The site on this target is a helix that presents two kinds of surface at once. Along its middle runs a greasy stripe of leucine, isoleucine and alanine, which a binder can cover only with side chains that are themselves greasy. On either side sit acidic residues, most of them glutamates, which lose favorable contacts with water when a binder covers them and need something in return: opposite charge or a hydrogen bond. A couple of lysines nearby complicate matters, because positive charge brought in for the acids may also come close to them. The binder has to satisfy both surfaces with one set of helices.

The target is a DUF5085 family protein from Bacilli, and the sequence shown may be a single domain of it. Every structure here, and every change in binding, is a computational model's forecast; none of it was observed in an experiment.

Target sequence: MRLPIDVVKVEKIAFQNVVRKKVSFHYNEMDKNLENFISGIIESGYQVKGPFFYSLNNVPLNEIVDLELFVPIWNDYFQLEGYEFSTYFEVDNLLKTVIQGNFAELTEIGFAKLILTLEENNLDIATPFYHIISQGELQYIELFVGYFKKEDS

The starting binder is an 86-residue minibinder whose contacts come from two helices.

Starting binder sequence: MSKKEEKEYYRELIDLIDEISERFKERMDYLKEEIEELEKELKENGGKDEDLKDMLRYAQYRYAMLKFMYDRLQKLKEKYEEKIKQ

Structure prediction before any mutation:
């Protein structure tokens, strides 16, 4: 029996007024870095809208992760040293899978599902992997990767 | 969750990993054949066809990515196997 694939296509993810910050740290310091990112925004007087999300920008061969952290805010202006601001953020043509449970372990299975789906459908990776963190009572992560179809070669 | 239920959970994850890993290996084997074919074609034209060079590099990149994920899945499986033994 083949793996039941819970990977779906999504036309786009899009957000307005997104605060961004690129960070590098040891994987064990994930919670600290996420907390610092958000608290810096709030303590500076801005209003977080959410959802919080991040992209994985490297293959973490040595337990150091290179992430870009993102959160939409309600304000249409943002200025804080060490942070960047985009009035619009959009990624088109994505695959999505949902992770619920032990995020540290299940994320690797989620990546594997996405990569396998790309390969089996002859799709090319177009973006980093995005992790959108749920904002409700249910805790889950939506894992995304942008793709484009293999074209004439 | 009881210890018995926890071990059954890890067994289900191992089964899932095994199914994913098998399909990864199938894709890796296909890519390995594609790489060998591209290397042969490139050698036959004196190593100067830029389109063939690009196709070869891309196939090698895809193989490396699949290999990396395959190896990560095997390490995760080993971790779960140790959890079951406890």
């Amino acid at each position: 029996m083949r793996l039941p694939i819970d990977v779906v296509k999504v036309e786009k993810i899009a957000f307005q007024n997104v605060v961004r910050k690129k960070v590098s740290f040891h994987y064990n310091e994930m919670d600290k870095n996420l907390e610092n990112f958000i608290s810096g925004i709030i303590e500076s007087g801005y209003q977080v809208k959410g959802p919080f999300f991040y992209s994985l920008n490297n293959v973490p061969l040595n337990e150091i992760v290179d992430l870009e952290l993102f959160v939409p805010i309600w304000n249409d202006y943002f200025q804080l040293e060490g942070y960047e601001f985009s009035t619009y953020f959009e990624v088109d043509n994505l695959l999505k899978t949902v992770i619920q449970g032990n995020f540290a372990e299940l994320t690797e299975i989620g990546f594997a599902k996405l990569i396998l789906t790309l390969e089996e459908n002859n799709l090319d990776i177009a973006t980093p992997f995005y992790h959108i963190i749920s904002q409700g009572e249910l805790q889950y992560i939506e894992l995304f990767v942008g793709y484009f179809k293999k074209e004439d070669s | 969750m009881s210890k018995k239920e926890e071990k059954e959970y890890y067994r289900e994850l191992i089964d899932l990993i095994d199914e994913i890993s098998e399909r990864f290996k199938e894709r890796m084997d296909y890519l390995k054949e594609e790489i060998e074919e591209l290397e042969k074609e490139l050698k036959e034209n004196g190593g100067k066809d830029e389109d063939l060079k690009d196709m070869l590099r891309y196939a090698q990149y895809r193989y490396a990515m699949l290999k990396f994920m395959y190896d990560r899945l095997q390490k995760l499986k080993e971790k779960y196997e140790e959890k079951i033994k406890q």

On the target, Leu106, Ile109, Ala112, Ile115 and Leu116 form the greasy stripe, and Glu105, Glu108, Glu119 and Glu120 are its acidic neighbors. Asp124 and Ile125 lie on an adjacent strand, with Val59, Phe129 and Lys150 in loops close by. In the starting model, binder helix 1 laid Leu13, Ile17 and Phe24 along the stripe, while helix 2 added Met65, Met69, Leu73 and Leu76. Binder Arg23, Arg27, Arg62, Arg72 and Lys79 paired with the glutamates.

## Variant 1: M55K

This mutation replaced a methionine near the start of the binder's helix 2 with lysine. Computed binding stayed level, and the incumbent was kept. Met55 had no lasting contact with the target, and Lys55 only grazed target Ser153. A charge placed where there is no acidic partner probably has little to gain.

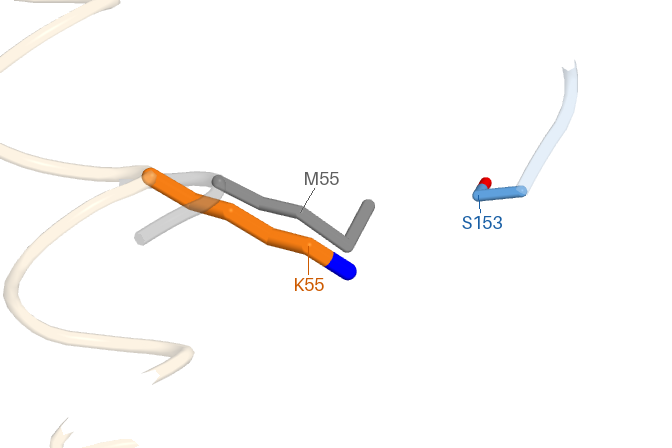
Close-up of M55K with target Ser153; the old side chain is gray, the new one orange and the target blue. Here and below, any dashes link polar atoms that lie close in one sampled model; the text goes by what most predictions agree on, which may be fewer bonds.

## Variant 2: Y58F

Here a tyrosine on binder helix 2 lost its hydroxyl and became phenylalanine. Computed binding went down, so the incumbent stayed. Tyr58 had hydrogen-bonded to target Asp124 and rested against it; Phe58 kept no steady contact. Elsewhere, binder Ile20 picked up target Lys113 and binder Phe68 let go of Val59. The likely reason for the drop is that a purely greasy ring has no polar group to offer an aspartate.

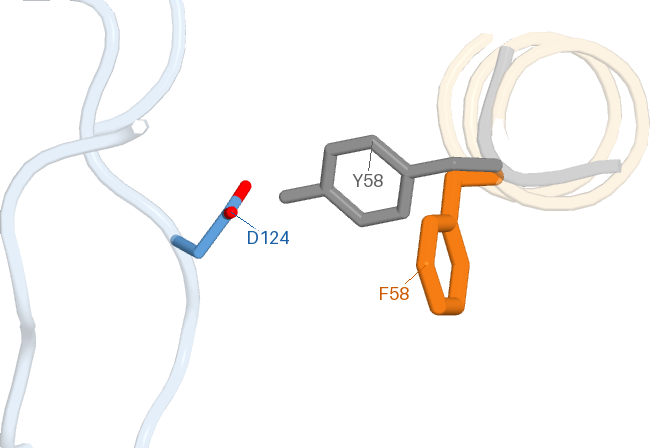
Close-up of Y58F beside target Asp124.

## Variant 3: S2T

The second residue of the binder, in the loop ahead of helix 1, went from serine to threonine. No real change in computed binding followed, and the incumbent carried on. Neither side chain had a steady contact with the target, so an added methyl group there presumably had nothing to act on.

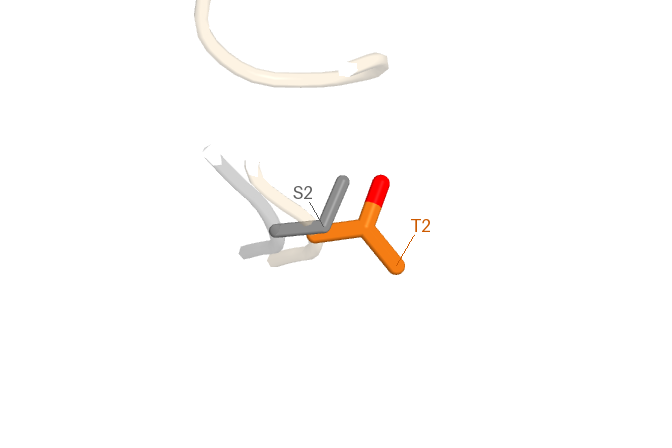
Close-up of S2T, with no target residue near enough to be drawn.

## Variant 4: I17A with L76Y

Two mutations came together: isoleucine to alanine on binder helix 1, and leucine to tyrosine on helix 2. Computed binding went down by a large margin, and neither was kept. Both original side chains had covered target Ile109. Ala17 reached nothing, while Tyr76 settled against Glu105 and Glu108 instead. Binder Leu13 also lost Leu106, and binder Tyr80 lost its hydrogen bond to Glu105. The pair probably suffered because Ile109 lost greasy cover from both helices, though the share owed to each mutation is unknown.

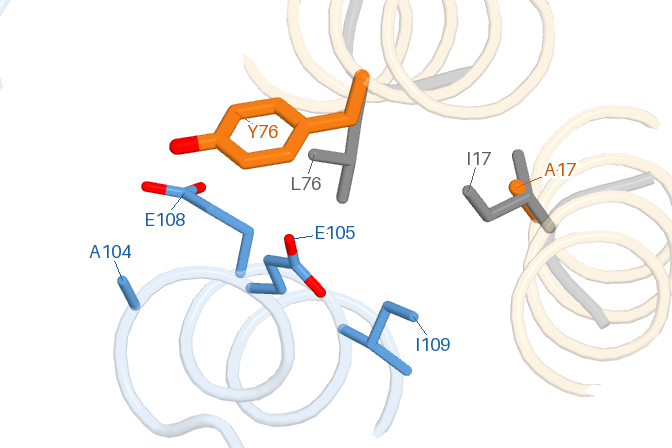
Close-up of L76Y and I17A with target Ala104, Glu105, Glu108 and Ile109.

## Variant 5: E19A with L66F

This variant trimmed a glutamate on binder helix 1 to alanine and enlarged a leucine on helix 2 to phenylalanine. It brought a large drop in computed binding, leaving the incumbent in place. Glu19 had merely brushed target Arg2 and Leu3, and Ala19 touched nothing. Phe66 kept Leu66's contact with Glu119 and added Ile115, yet binder Arg27 lost its hydrogen bond to the backbone of Glu119. One possibility is that the bulkier ring disturbed its surroundings, but the two mutations were not separated.

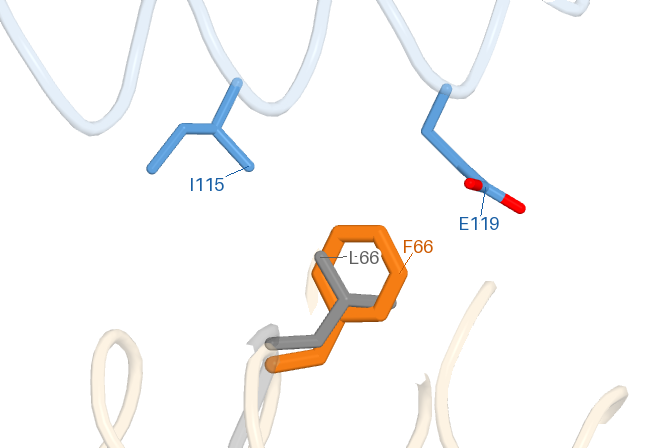
Close-up of L66F with target Ile115 and Glu119.

## Variant 6: R27Q with M69Y

An arginine on binder helix 1 became glutamine, and a methionine on helix 2 became tyrosine. Computed binding went up, and this double mutant became the new incumbent. Arg27 had held Glu119 through a salt bridge and a hydrogen bond to its backbone; Gln27 gave up both but lay against Glu119 and Glu120. Met69 had covered Phe111, Ala112 and Ile115, whereas Tyr69 covered Glu108, Phe111 and Ile115.

Other binder residues shifted too. Tyr58 gained a hydrogen bond to the backbone of Ile125, Tyr61 and Met65 reached Val59, and Leu73 lost Ala112. Tyrosine's mix of aromatic ring and hydroxyl plausibly suits a spot between greasy and acidic residues, but the gain belongs to the pair as tested.

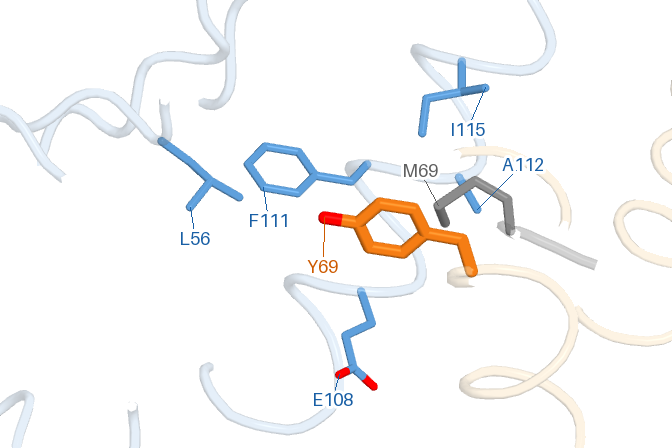
Close-up of M69Y with target Leu56, Glu108, Phe111, Ala112 and Ile115.

## Variant 7: R62K

On the new incumbent, an arginine on binder helix 2 was exchanged for lysine, keeping the positive charge. Computed binding went down, and Arg62 was retained. Lys62 still formed the salt bridge with target Glu119, even resting against it, and still sat close to the like-charged Lys150. The one recorded loss was binder Tyr69's contact with Glu108. These contacts do not fully account for the result; all that can be said is that matching the charge was not enough to match arginine.

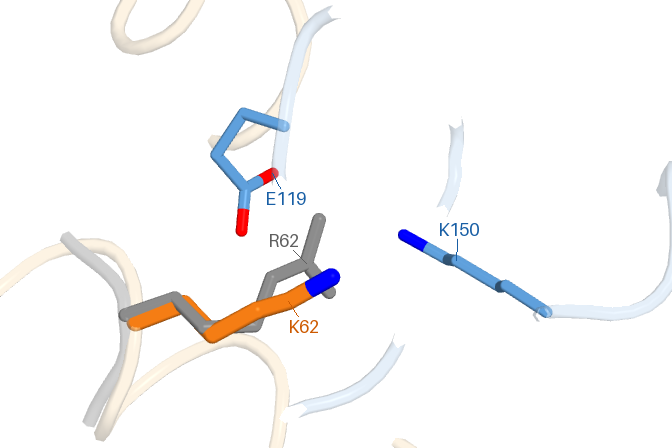
Close-up of R62K with target Glu119 and Lys150.

## Variant 8: M65R

A methionine on binder helix 2 gave way to arginine. Computed binding went up, and the mutation was carried forward in a new incumbent. Met65 had touched four greasy residues of the target: Val59, Ile115, Ile125 and Phe129. Arg65 kept Ile115 and Ile125 and formed salt bridges with Glu119 and Asp124.

Around it, binder Ile20 gained Lys113, Tyr58 gained Lys150 and Leu73 regained Ala112, while Leu16 lost Lys113, Tyr61 lost Val59 and Tyr58 lost its hydrogen bond to the backbone of Ile125. Since this was a single mutation, the gain can be assigned to it. The probable cause is positive charge placed between two acids, on a side chain long enough to keep some greasy contact.

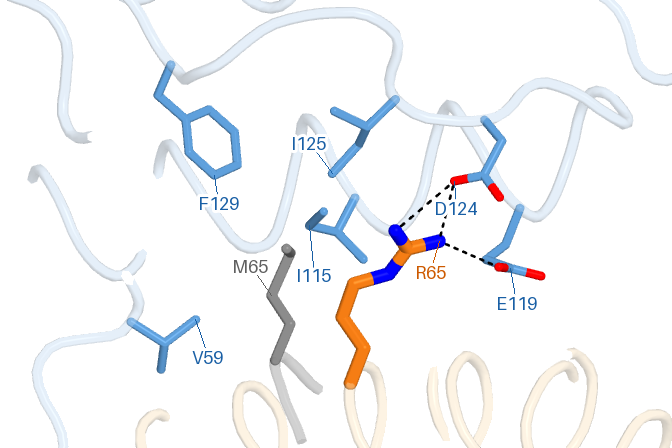
Close-up of M65R with target Val59, Ile115, Glu119, Asp124, Ile125 and Phe129.

## Variant 9: Q27N with L31Y

Both mutations fell on binder helix 1: glutamine to the shorter asparagine, and leucine to tyrosine. Computed binding went down, and the incumbent held. Gln27 had lain against Glu119 and Glu120, but Asn27 kept only Glu119. Leu31 had just grazed Glu119, whereas Tyr31 packed against it and formed a hydrogen bond. Binder Tyr69 also gained Phe129, and Arg62 moved away from Lys150. Asparagine's shorter reach may have cost more than the tyrosine returned, though the pair cannot settle that.

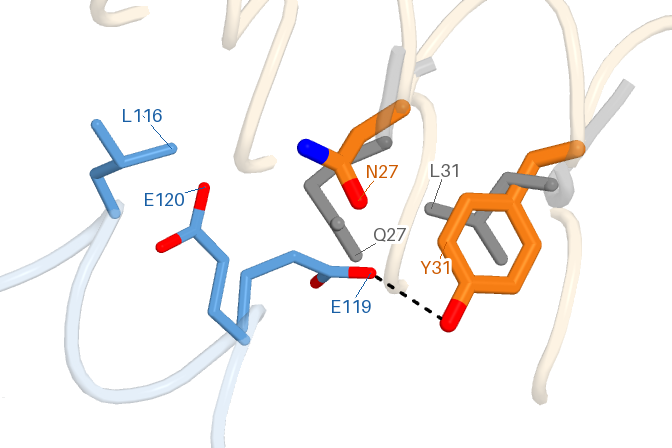
Close-up of Q27N and L31Y with target Leu116, Glu119 and Glu120.

## Variant 10: E22D

A glutamate on binder helix 1 was shortened to aspartate. Computed binding was essentially unmoved, and the incumbent remained. Neither residue had a steady contact with the target, and both carry the same negative charge, so a flat result is unsurprising.

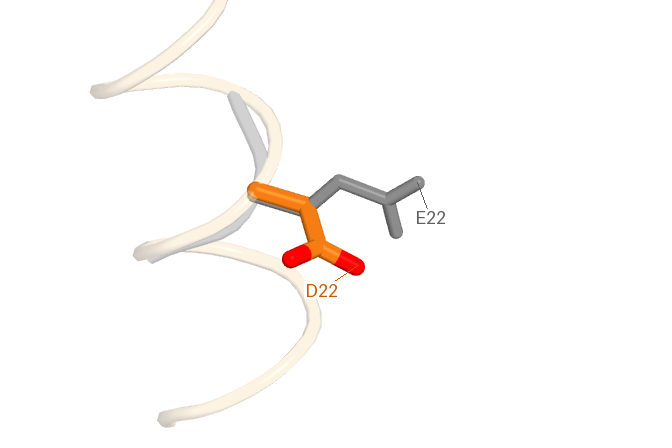
Close-up of E22D, with no target residue near enough to be drawn.

## Variant 11: R62K with R72V

The lysine at position 62 returned, this time beside a second change on binder helix 2, arginine to valine at position 72. Computed binding went down heavily, and both arginines stayed. In the incumbent, Arg62 paired with target Glu119, and Arg72 both packed against Glu108 and formed a salt bridge with it. The model of this variant was too uncertain for its new contacts to be read. Valine has no charge to offer Glu108, which may be part of the trouble. R62K alone had already lowered computed binding, but in an earlier incumbent, so the two effects cannot be cleanly separated.

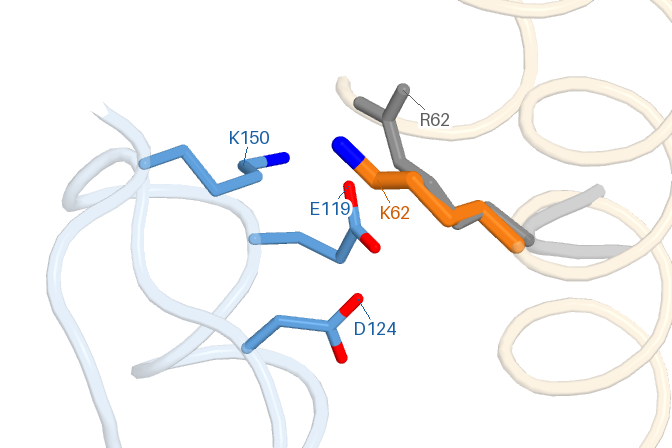
Close-up of R62K, the variant laid onto the earlier design's pose, with target Glu119, Asp124 and Lys150.

## Variant 12: E12L with L16M

On binder helix 1, a glutamate became leucine and a leucine became methionine. Computed binding barely shifted, and neither mutation was adopted. Position 12 had no steady contact before or after. Leu16 had covered target Ile109, and Met16 did the same. One greasy, flexible side chain probably stood in adequately for another.

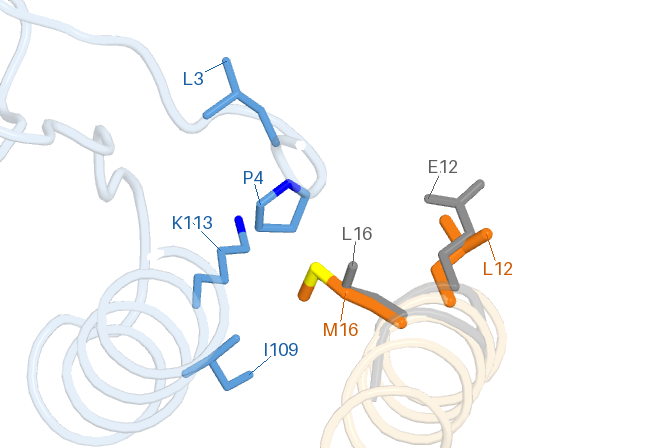
Close-up of L16M and E12L with target Leu3, Pro4, Ile109 and Lys113.

## Variant 13: L31H with L66R

A leucine on binder helix 1 became histidine, and a leucine on helix 2 became arginine. Computed binding went down sharply, and the incumbent was unchanged. Leu31's faint touch on Glu119 vanished with His31. Arg66 kept Leu66's contact with Glu119 and added a salt bridge to it. Even so, three other binder residues lost partners: Ile20 let go of Lys113, Gln27 of Glu120 and Tyr58 of Asp124. Glu119 already had two arginines, at 62 and 65, so a third positive charge nearby may have brought more repulsion than benefit. The pair leaves each mutation's share open.

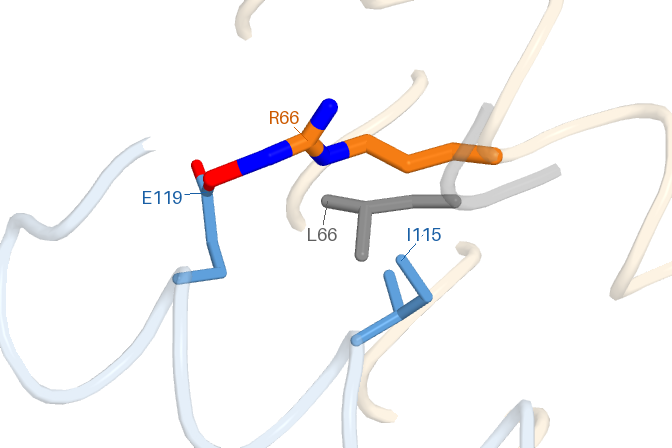
Close-up of L66R with target Ile115 and Glu119.

## Variant 14: I20L

Isoleucine was swapped for its isomer leucine on binder helix 1. Computed binding held steady, and Ile20 was kept. Both side chains rested against target Lys113, although binder Phe24 lost Ile115 in the variant. Equal size and greasiness likely explain the tie.

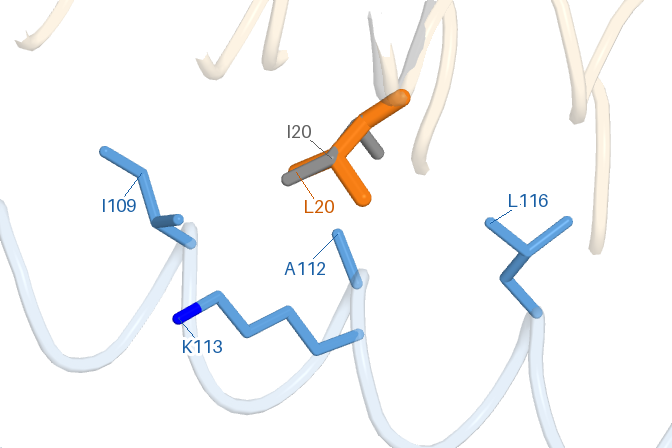
Close-up of I20L with target Ile109, Ala112, Lys113 and Leu116.

## Variant 15: R23Q

An arginine on binder helix 1 became glutamine, which is polar but uncharged. Computed binding fell a long way, and the incumbent survived. Arg23 had packed against target Leu116 while forming a salt bridge with Glu120. Gln23 had no steady contact, and the binder as a whole was modelled in a different pose. Loss of the positive charge opposite Glu120 is the natural suspect.

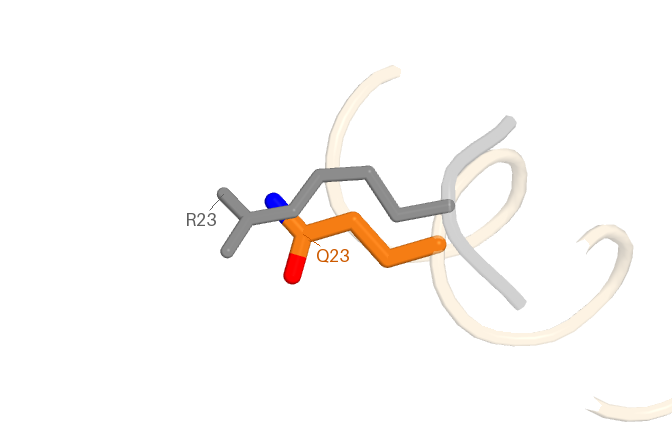
Close-up of R23Q, the old binder laid onto the new pose, with no target residue near enough to be drawn.

## Variant 16: R23L

The same arginine was next replaced by leucine, greasy where glutamine had been polar. Computed binding again went down by a wide margin, and Arg23 stayed. The variant's placement was too uncertain to give readable contacts. Leucine could in principle suit Leu116, but it cannot pair with Glu120. Taken with R23Q, this suggests that the charge matters here.

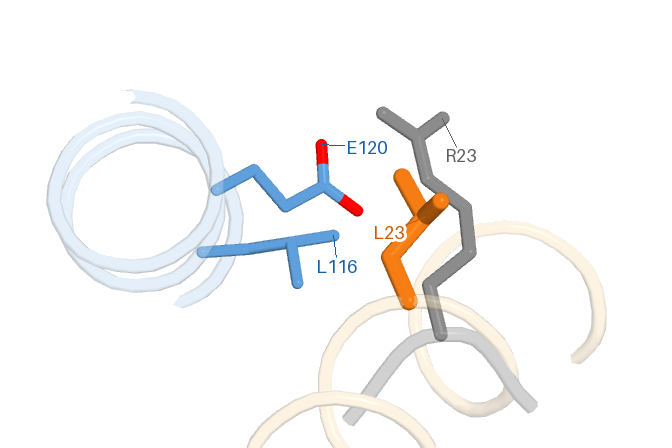
Close-up of R23L, the variant laid onto the earlier design's pose, with target Leu116 and Glu120.

## Variant 17: R65G with L66P

Two neighbors on binder helix 2 changed, arginine to glycine and leucine to proline. Computed binding dropped steeply, and neither was accepted. Gly65 lost everything Arg65 had held: Ile115, Ile125 and the salt bridges to Glu119 and Asp124. Pro66 still touched Glu119. Binder Ile20, Tyr58 and Leu73 also lost Lys113, Asp124 and Ile109, respectively. Besides the missing charge, glycine and proline both tend to destabilize helices, so the helix itself may have suffered.

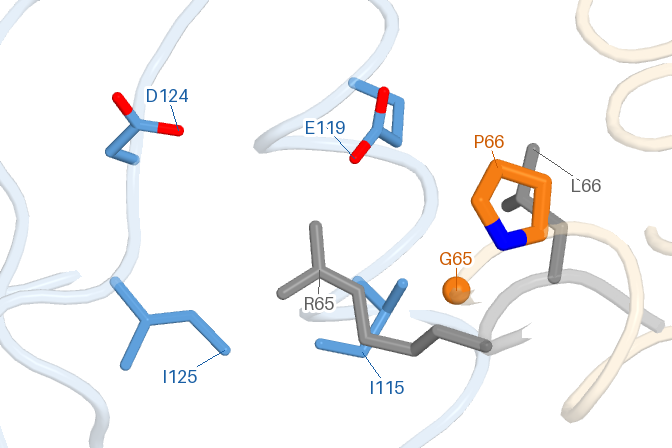
Close-up of R65G and L66P with target Ile115, Glu119, Asp124 and Ile125.

## Variant 18: F24Y with R65H

A phenylalanine on binder helix 1 gained a hydroxyl, and Arg65 on helix 2 became histidine. Computed binding went down, and the incumbent was retained. Phe24 had covered target Ala112, Ile115 and Leu116; Tyr24 kept the first and last and hydrogen-bonded to the backbone of Ala112. His65 held only Ile115, losing Ile125 and both salt bridges, and binder Tyr58 no longer packed against Asp124. Histidine is shorter than arginine and often uncharged, a likely handicap between two acids, though F24Y may have contributed.

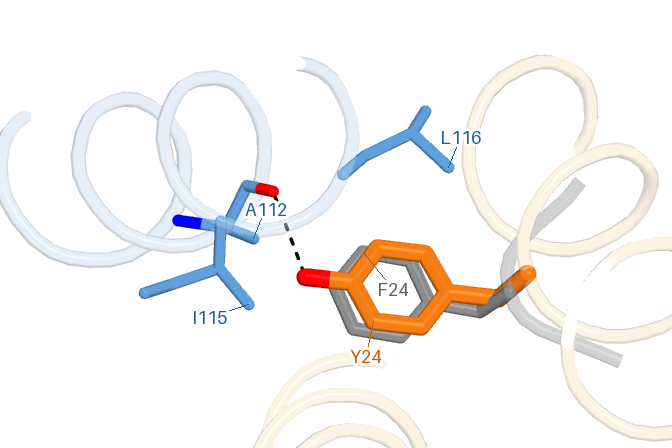
Close-up of F24Y with target Ala112, Ile115 and Leu116.

## Variant 19: F24M

Phe24 was changed once more, this time alone and to methionine. Computed binding was about even, so the incumbent kept its phenylalanine. Met24 still covered target Ala112 and Leu116 but not Ile115. Binder Leu16 gained Lys113, while Lys79 stopped packing against Glu105. A greasy side chain of similar reach seems to have been an adequate substitute.

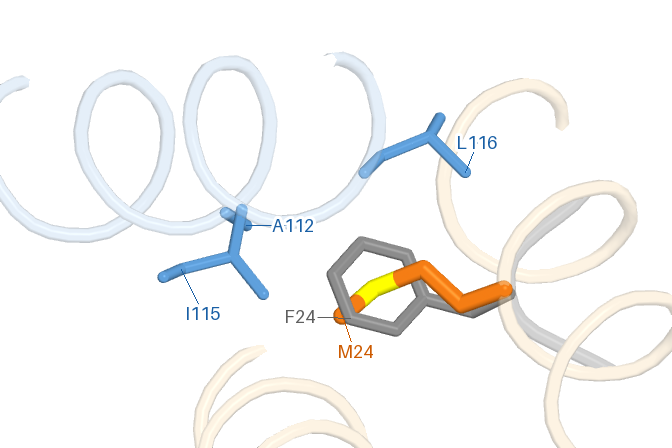
Close-up of F24M with target Ala112, Ile115 and Leu116.

## The best design

The best design overall was the incumbent that came out of M65R. It differs from the starting binder by three mutations, R27Q, M69Y and M65R, and its computed binding was far higher than the start's.

Final binder sequence: MSKKEEKEYYRELIDLIDEISERFKEQMDYLKEEIEELEKELKENGGKDEDLKDMLRYAQYRYARLKFYYDRLQKLKEKYEEKIKQ

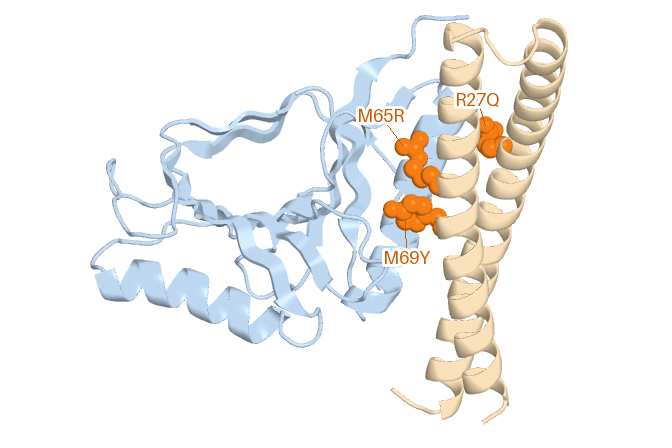
The whole final complex, with the target pale blue, the binder pale orange and the side chains that differ from the start as orange spheres.

## What this target wants from a binder

The predictions favor a greasy core with a charged and polar rim. Along the target's stripe, binder positions 13, 16, 17, 20, 24, 73 and 76 carry the greasy contacts. Positions 16, 20 and 24 appear tolerant of similar side chains: I20L and F24M changed little, as did L16M alongside E12L. Shrinking 17 while making 76 a tyrosine was costly, so it is prudent to keep Ile109 covered from both helices.

At the rim, the clearest need is arginine at 23, facing Glu120 and Leu116, since both a polar and a greasy replacement failed badly in the model. Arginine at 65 improved on methionine by reaching Glu119 and Asp124 while keeping greasy contacts; losing it accompanied declines, always with a second mutation present. Arginine is also favored over lysine at 62, and at 72 it pairs with Glu108, though its removal was tested only in company. Tyrosine at 58 earns its place through its hydroxyl, near Asp124. Glutamine at 27 and tyrosine at 69 were favored as a pair, with their separate worth unknown.

Leucine at 66 looks hard to replace: phenylalanine, arginine and proline each coincided with a large loss, but never alone. Lys79 and Tyr80 face Glu105 in the final model and were never varied, so their importance is inferred from contacts only.

What to avoid, then, is removing positive charge that already faces an acid, leaving the greasy stripe uncovered, or assuming that every added contact helps. L66R gained a salt bridge and L31Y a hydrogen bond, yet the variants carrying them were predicted to bind less well. Changes at positions away from the target, such as 2, 22 and 55, had little effect on computed binding.